Designing a nanobody against a Fusarium CFEM domain protein

The target is an extracellular membrane protein with a CFEM domain, from the fungal Fusarium oxysporum species complex; the sequence used may be just one domain of it. The site is made mostly of loops, with parts of neighboring helices and strands.

Target sequence: MQFLSLLVLLAPVASSCGDNTYRCKNPDKSTAEEQAVTTKICSSLGNGYCYCNHRAEWFCDTFGEDINKFKRSCEDQGENWYWVDC

The binder is a 124-residue nanobody with three binding loops, CDR1 to CDR3, numbered sequentially instead of by an antibody scheme.

Starting binder: QVQLVESGGGLVQAGGSLRLSCAASRRTSNILIMAWFRQAPGKEREFVAKINLESGIKTYGDSVKGRFTISRDNAEYLVYLQMDSLKPEDTAVYYCAAKNIARSPGDEPSQMYWGQGTQVTVSS

Every structure and outcome here is computed, and none is measured. Each step mutates the best design so far, called the parent. Mutations always belong to the binder, and the residues it contacts belong to the target.

We begin with Arg103Lys in CDR3. The starting binder cannot be placed reliably on the target, so Arg103 has no known partners. The model expects binding to hold. The placement stays uncertain, and this charge-preserving swap is set aside.

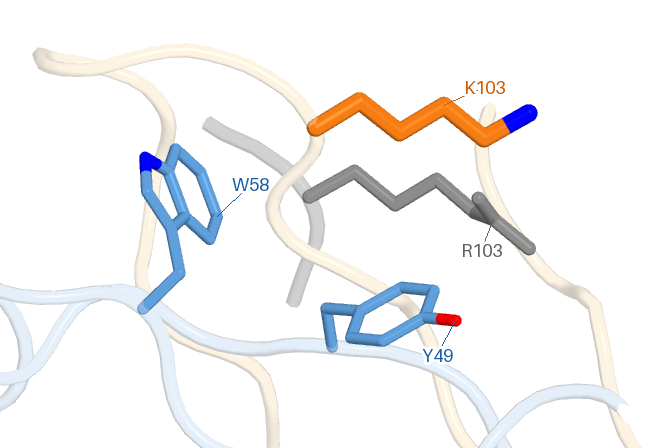
Arg103Lys near target Tyr49 and Trp58, with the old side chain gray, the new one orange and target residues blue, as in all close-ups. Throughout, dashed lines are the polar contacts of just the one model drawn; the text follows the consensus of the predictions, so the two can differ.

Next comes Ile57Thr+Ser104Met, in CDR2 and CDR3, again with no established contacts. If these mutations are made, binding is likely to be comparable. One site becomes more polar and the other greasier, but no dependable complex emerges, and the parent stays.

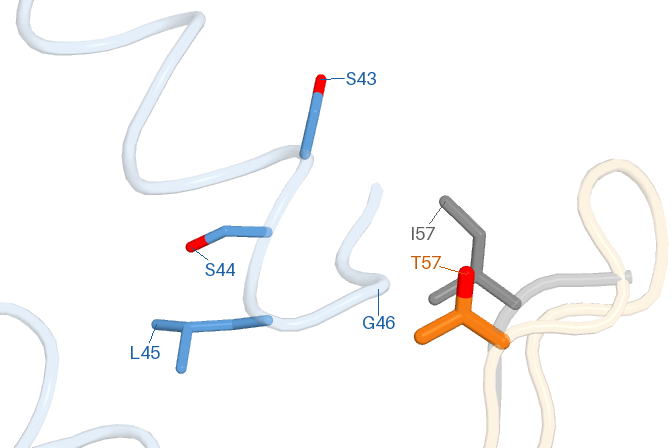
Ile57Thr with target Ser43, Ser44, Leu45 and Gly46.

Lys50His changes a CDR2 residue whose partners are still unknown. In this binder, it is predicted to impair binding. Histidine is shorter and mostly uncharged, so reach or charge may matter, though no contacts can confirm it.

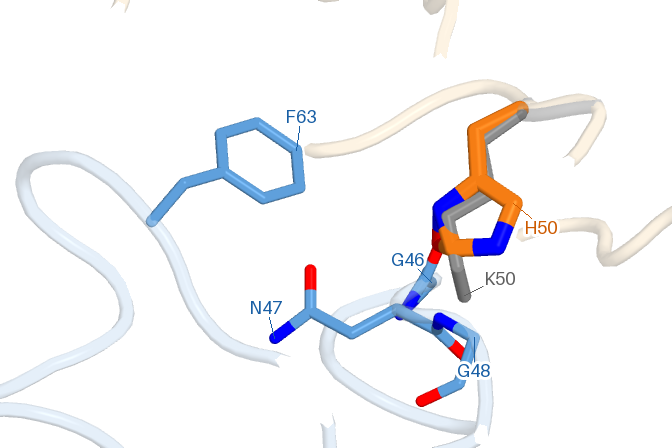
Lys50His with target Gly46, Asn47, Gly48 and Phe63, the old binder laid onto the new pose.

Ile33Ser alters CDR1, also without a trustworthy view of the old contacts. It is predicted to be detrimental. The variant remains unplaced; losing hydrophobic bulk is a plausible cause.

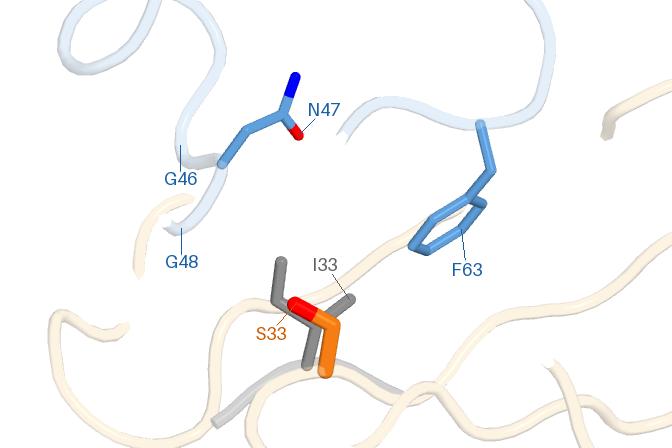
Ile33Ser with target Gly46, Asn47, Gly48 and Phe63.

Lys50Asn returns to the CDR2 lysine in the same unplaced parent. The target is expected to find this variant a looser partner. There is still no clear complex, but asparagine shares histidine's lack of a long, positively charged arm.

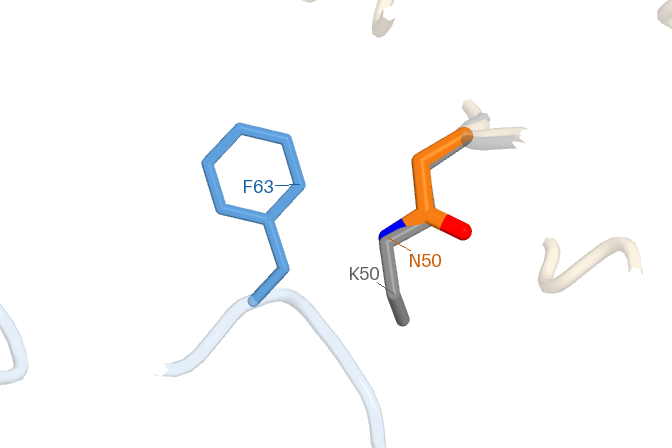
Lys50Asn with target Phe63, the old binder laid onto the new pose.

Glu108Gly removes an acidic CDR3 side chain with no assigned partner. The model expects binding to rise, and this variant becomes the parent. The binder now settles into a credible position, where Gly108 just brushes Ser16. So faint a contact hardly explains the gain; glycine may let the loop bend differently, or remove a charge unwelcome near the target's acidic residues.

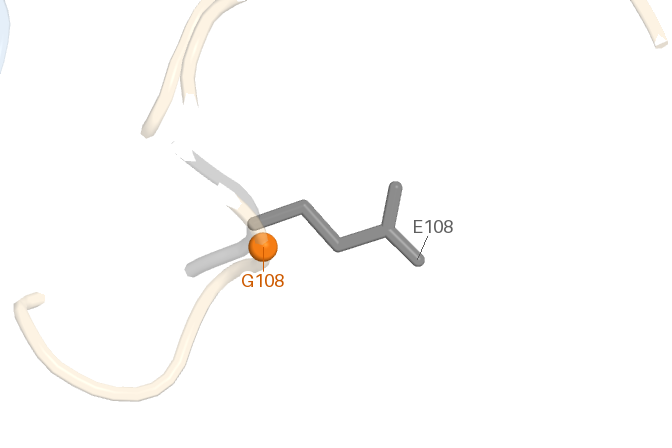
Glu108Gly, the old binder laid onto the new pose, with no target residue close enough to draw.

Leu32Ile+Ile33Leu exchanges neighbors in CDR1. Leu32 grazes Gly48, while Ile33 rests against Asn47 and Phe63. With both mutations, binding is likely to be poorer. The binder loses its defined position and the pair is dropped. Since these residues are isomers, shape probably matters, though either change could be responsible.

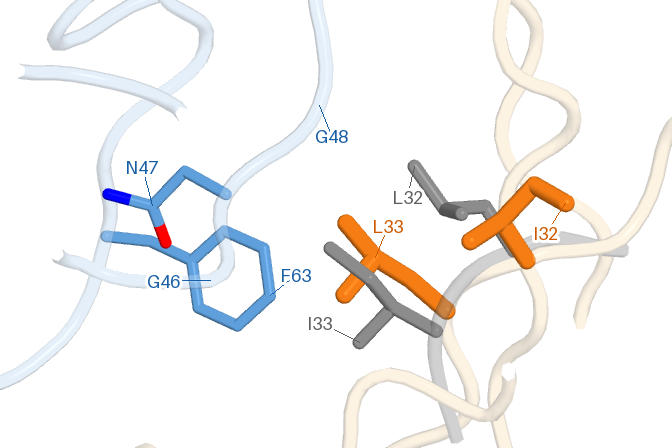
Leu32Ile+Ile33Leu with target Gly46, Asn47, Gly48 and Phe63.

Lys50Glu reverses a charge whose surroundings we can now see. Lys50 hydrogen-bonds to Asn47 and the Leu45 backbone, lies against Phe63 and Asp66, and forms a salt bridge with Asp66. The mutation greatly impairs predicted binding, and no reliable complex remains. Glutamate cannot donate those hydrogen bonds and would repel Asp66. Together with histidine and asparagine, it suggests that this spot needs a long, positive donor.

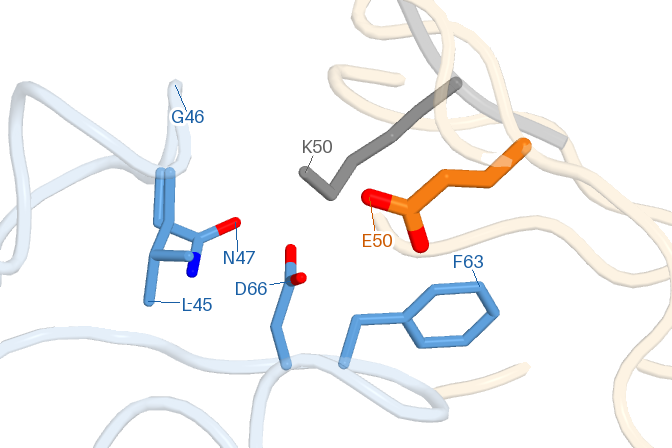
Lys50Glu with target Leu45, Gly46, Asn47, Phe63 and Asp66.

In Ile57Arg+Ser110Asp, the old isoleucine sits against Ser44 and Gly46, and the CDR3 serine lightly touches Ser16 and Asp61. The pair is predicted to be strongly detrimental. The binder's placement becomes uncertain. Aspartate might repel Asp61, or arginine might crowd the target backbone; this step cannot separate the two.

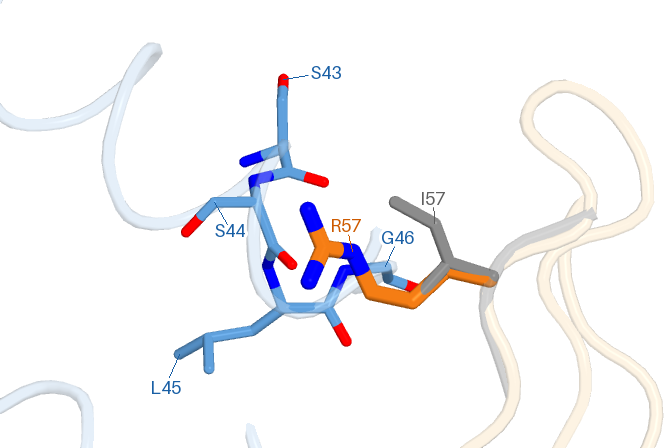
Ile57Arg with target Ser43, Ser44, Leu45 and Gly46, the variant laid onto the parent's pose.

Arg103Gln+Ser110Asp pairs that serine mutation with a change to Arg103, which only skims Trp58. The target should find this variant a looser partner, according to the model. Again there is no convincing complex. Suspicion falls on the shared Asp110, although it has not been tested alone.

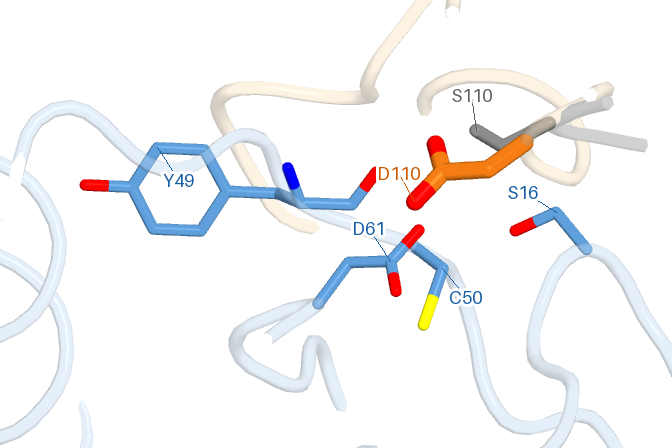
Ser110Asp with target Ser16, Tyr49, Cys50 and Asp61, the variant laid onto the parent's pose.

Ile33Gln+Asn52Tyr replaces the isoleucine that meets Asn47 and Phe63, along with a CDR2 asparagine that nestles against Gly46 and hydrogen-bonds to its backbone. The model expects binding to fall sharply. No new contacts can be trusted. Glutamine may suit the phenyl ring poorly, and tyrosine may be too large for such a close approach to the backbone.

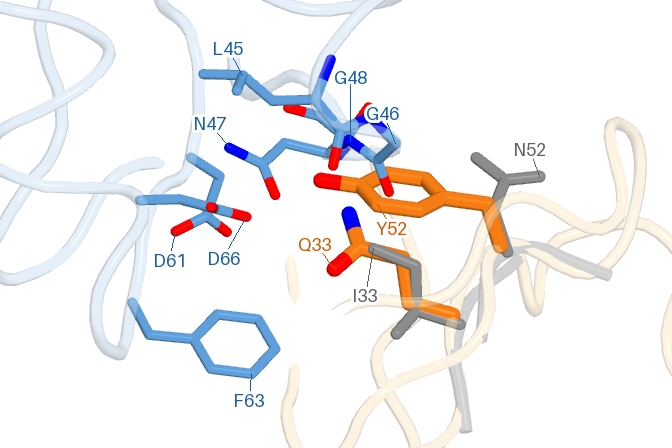
Ile33Gln+Asn52Tyr with target Leu45, Gly46, Asn47, Gly48, Asp61, Phe63 and Asp66, the variant laid onto the parent's pose.

Leu32Phe enlarges the residue at the edge of Gly48. If it is made, binding is likely to be poorer. The complex is no longer well defined. Perhaps leucine helps shape CDR1, since its slight target contact explains little.

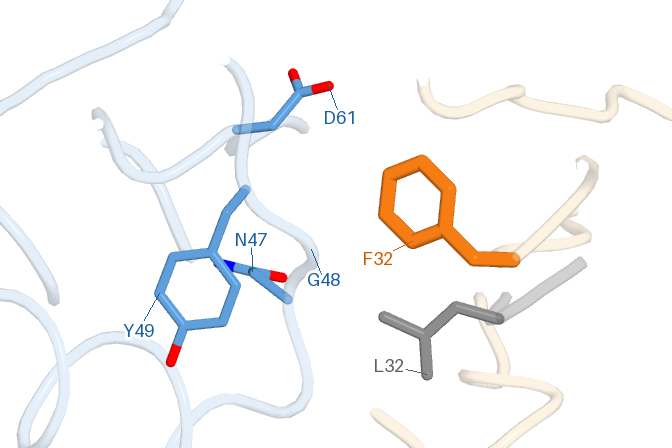
Leu32Phe with target Asn47, Gly48, Tyr49 and Asp61.

Ala35Leu adds bulk to a CDR1 residue lying against Phe63. It has little effect on predicted binding and is not kept. Leucine still meets Phe63, while contacts shift elsewhere: binder Ile57 moves from Ser44 to Leu45, and binder Lys65 gains a salt bridge to target Glu65. Binder Asp62 loses its backbone hydrogen bond to Glu65, and Pro109 leaves Ser16. These gains and losses may cancel.

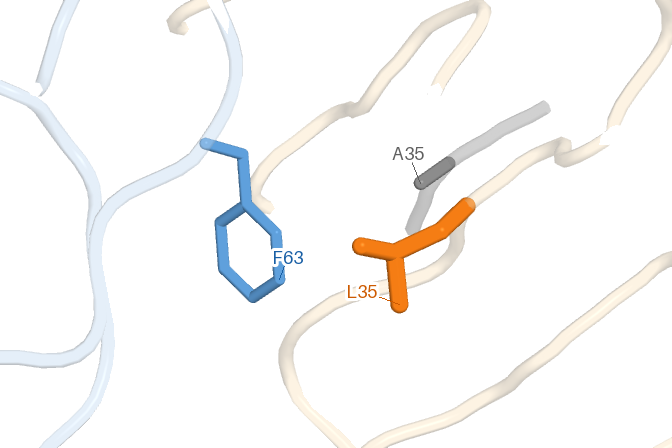
Ala35Leu with target Phe63.

Thr59Arg+Pro105Tyr changes a CDR2 threonine that touches and hydrogen-bonds to Asp66, and a CDR3 proline resting on Tyr51 and Trp58. The pair is predicted to be neutral, so the parent stays. Arg59 reaches Leu45 and forms a salt bridge with Asp66, and binder Ser110 gains a hydrogen bond to Asp61. However, Tyr105 merely grazes Ala14, and binder Pro109 loses Ser16. Lost packing may offset the new polar contacts.

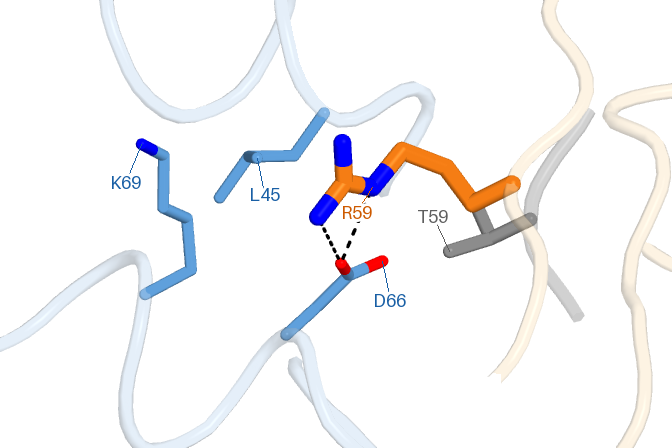
Thr59Arg with target Leu45, Asp66 and Lys69.

Ala102Lys lengthens a CDR3 residue in light contact with Ser16, Tyr49 and Trp58. The target is expected to find this binder a looser partner. Its position becomes unreliable, possibly because a long, charged side chain cannot fit where a methyl group does.

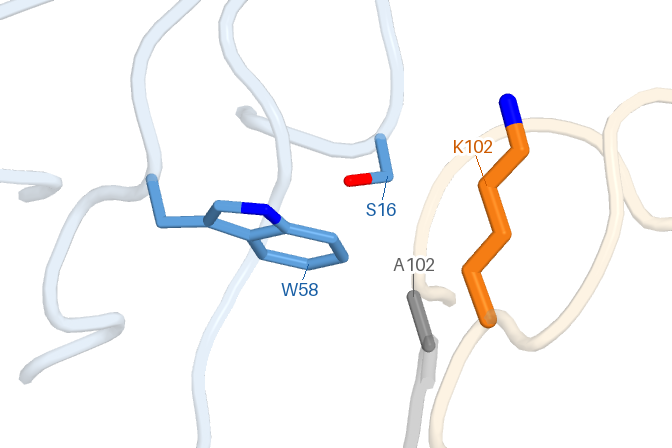
Ala102Lys with target Ser16 and Trp58, the variant laid onto the parent's pose.

Met112Val shortens a CDR3 side chain that leans on Phe63. The model expects binding to rise substantially, making this the new parent. Valine keeps that contact, and binder Lys50 gains a hydrogen bond to the Phe63 backbone. Binder Ala35 and Phe47 lose touch with Phe63, and Thr59 loses its hydrogen bond to Asp66. The compact valine probably lets Phe63 sit more favorably, a reminder that fit can matter more than keeping every contact.

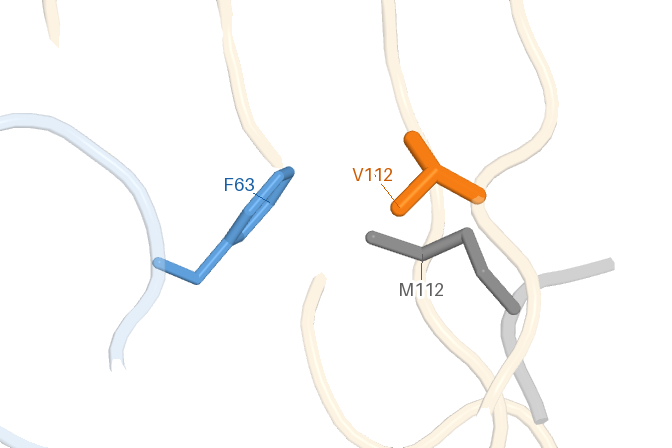
Met112Val with target Phe63.

Lys99Arg+Ser110Lys changes two CDR3 residues. Lys99 forms a salt bridge with Asp61 and lies along Phe63, while Ser110 barely reaches Asp61. Binding is likely to be much poorer, and the pair is discarded. Yet Arg99 keeps the old contacts, Lys110 adds a salt bridge to Asp61, and the only loss elsewhere is binder Ile57 against Ser44. The contacts do not explain so large a drop, though crowding around Asp61 is possible.

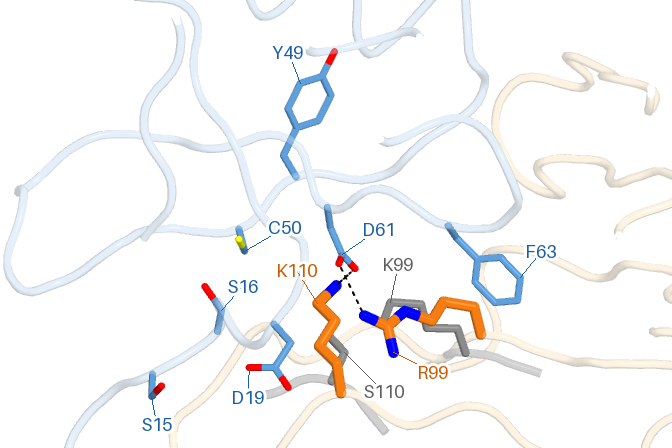
Lys99Arg+Ser110Lys with target Ser15, Ser16, Asp19, Tyr49, Cys50, Asp61 and Phe63.

Ser110Phe mutates only the serine beside Asp61. It severely impairs predicted binding, and the binder can no longer be placed with confidence. Every variant with a larger residue here, whether acidic, basic or aromatic, has fared worse, which suggests limited room. Only phenylalanine is tested in isolation.

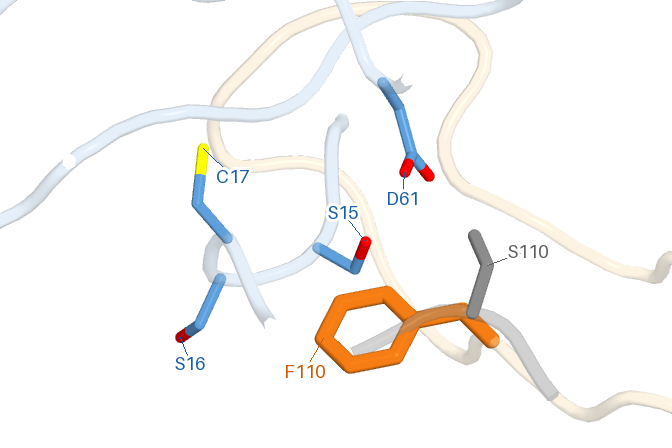
Ser110Phe with target Ser15, Ser16, Cys17 and Asp61, the variant laid onto the parent's pose.

Ile101Tyr+Gln111Lys replaces two CDR3 residues that make no consistent target contact. The pair is predicted to be beneficial and is carried forward. Tyr101 lies against Val13, Gly48 and Asp61 and hydrogen-bonds to Asp61, while Lys111 has no steady partner. Tyrosine's broad ring and polar tip seem suited to this mixed surface, but neither mutation is tested alone, so the gain belongs to the pair.

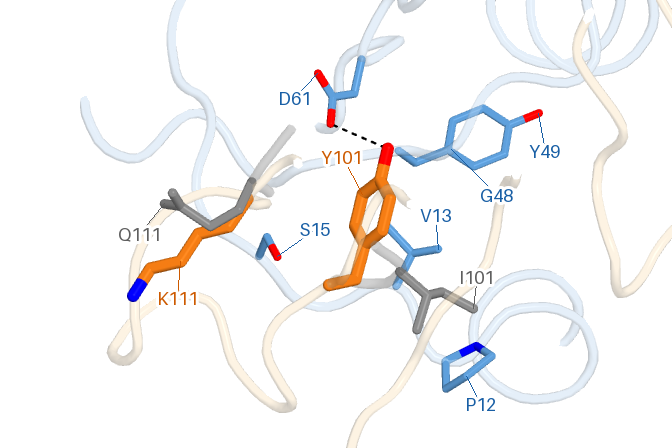
Ile101Tyr+Gln111Lys with target Pro12, Val13, Ser15, Gly48, Tyr49 and Asp61.

The best design is therefore Ile101Tyr+Glu108Gly+Gln111Lys+Met112Val, with all its mutations in CDR3. It is predicted to bind far better than the start, and its modelled interface carries moderate confidence.

Final binder: QVQLVESGGGLVQAGGSLRLSCAASRRTSNILIMAWFRQAPGKEREFVAKINLESGIKTYGDSVKGRFTISRDNAEYLVYLQMDSLKPEDTAVYYCAAKNYARSPGDGPSKVYWGQGTQVTVSS

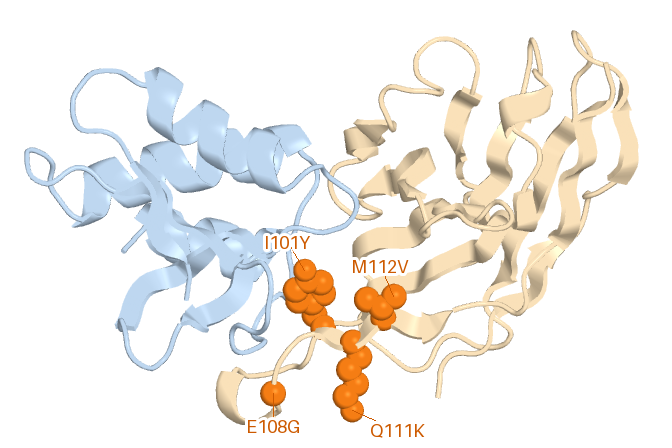
The whole final complex, with the target pale blue, the binder pale orange and side chains that differ from the start as orange spheres.

What the predictions favor is a close hydrophobic fit around target Phe63, supplied by binder Ile33, framework Phe37, the stem of Lys99 and a compact Val112. Target Asp61 is served by a salt bridge from Lys99 and hydrogen bonds from Tyr101 and a small Ser110.

Much of the remaining interface recognizes the target's backbone. Binder Lys50 is favored as a long, positive donor to the Leu45 and Phe63 backbones and to Asn47. Binder Asn52 bonds to Gly46, with Ile57 and Thr59 packing nearby. Along target Ala14 to Ser16, binder Ala102, Pro105 and Gly108 make backbone hydrogen bonds, with small side chains preferred at 102 and 108.

The predictions argue against replacing Lys50, especially with an acid, against bulk at 102 or 110, and against disturbing Leu32 and Ile33. They also give no reason to add salt bridges for their own sake: on this target, a side chain's fit appears to count for more than an extra charge pair.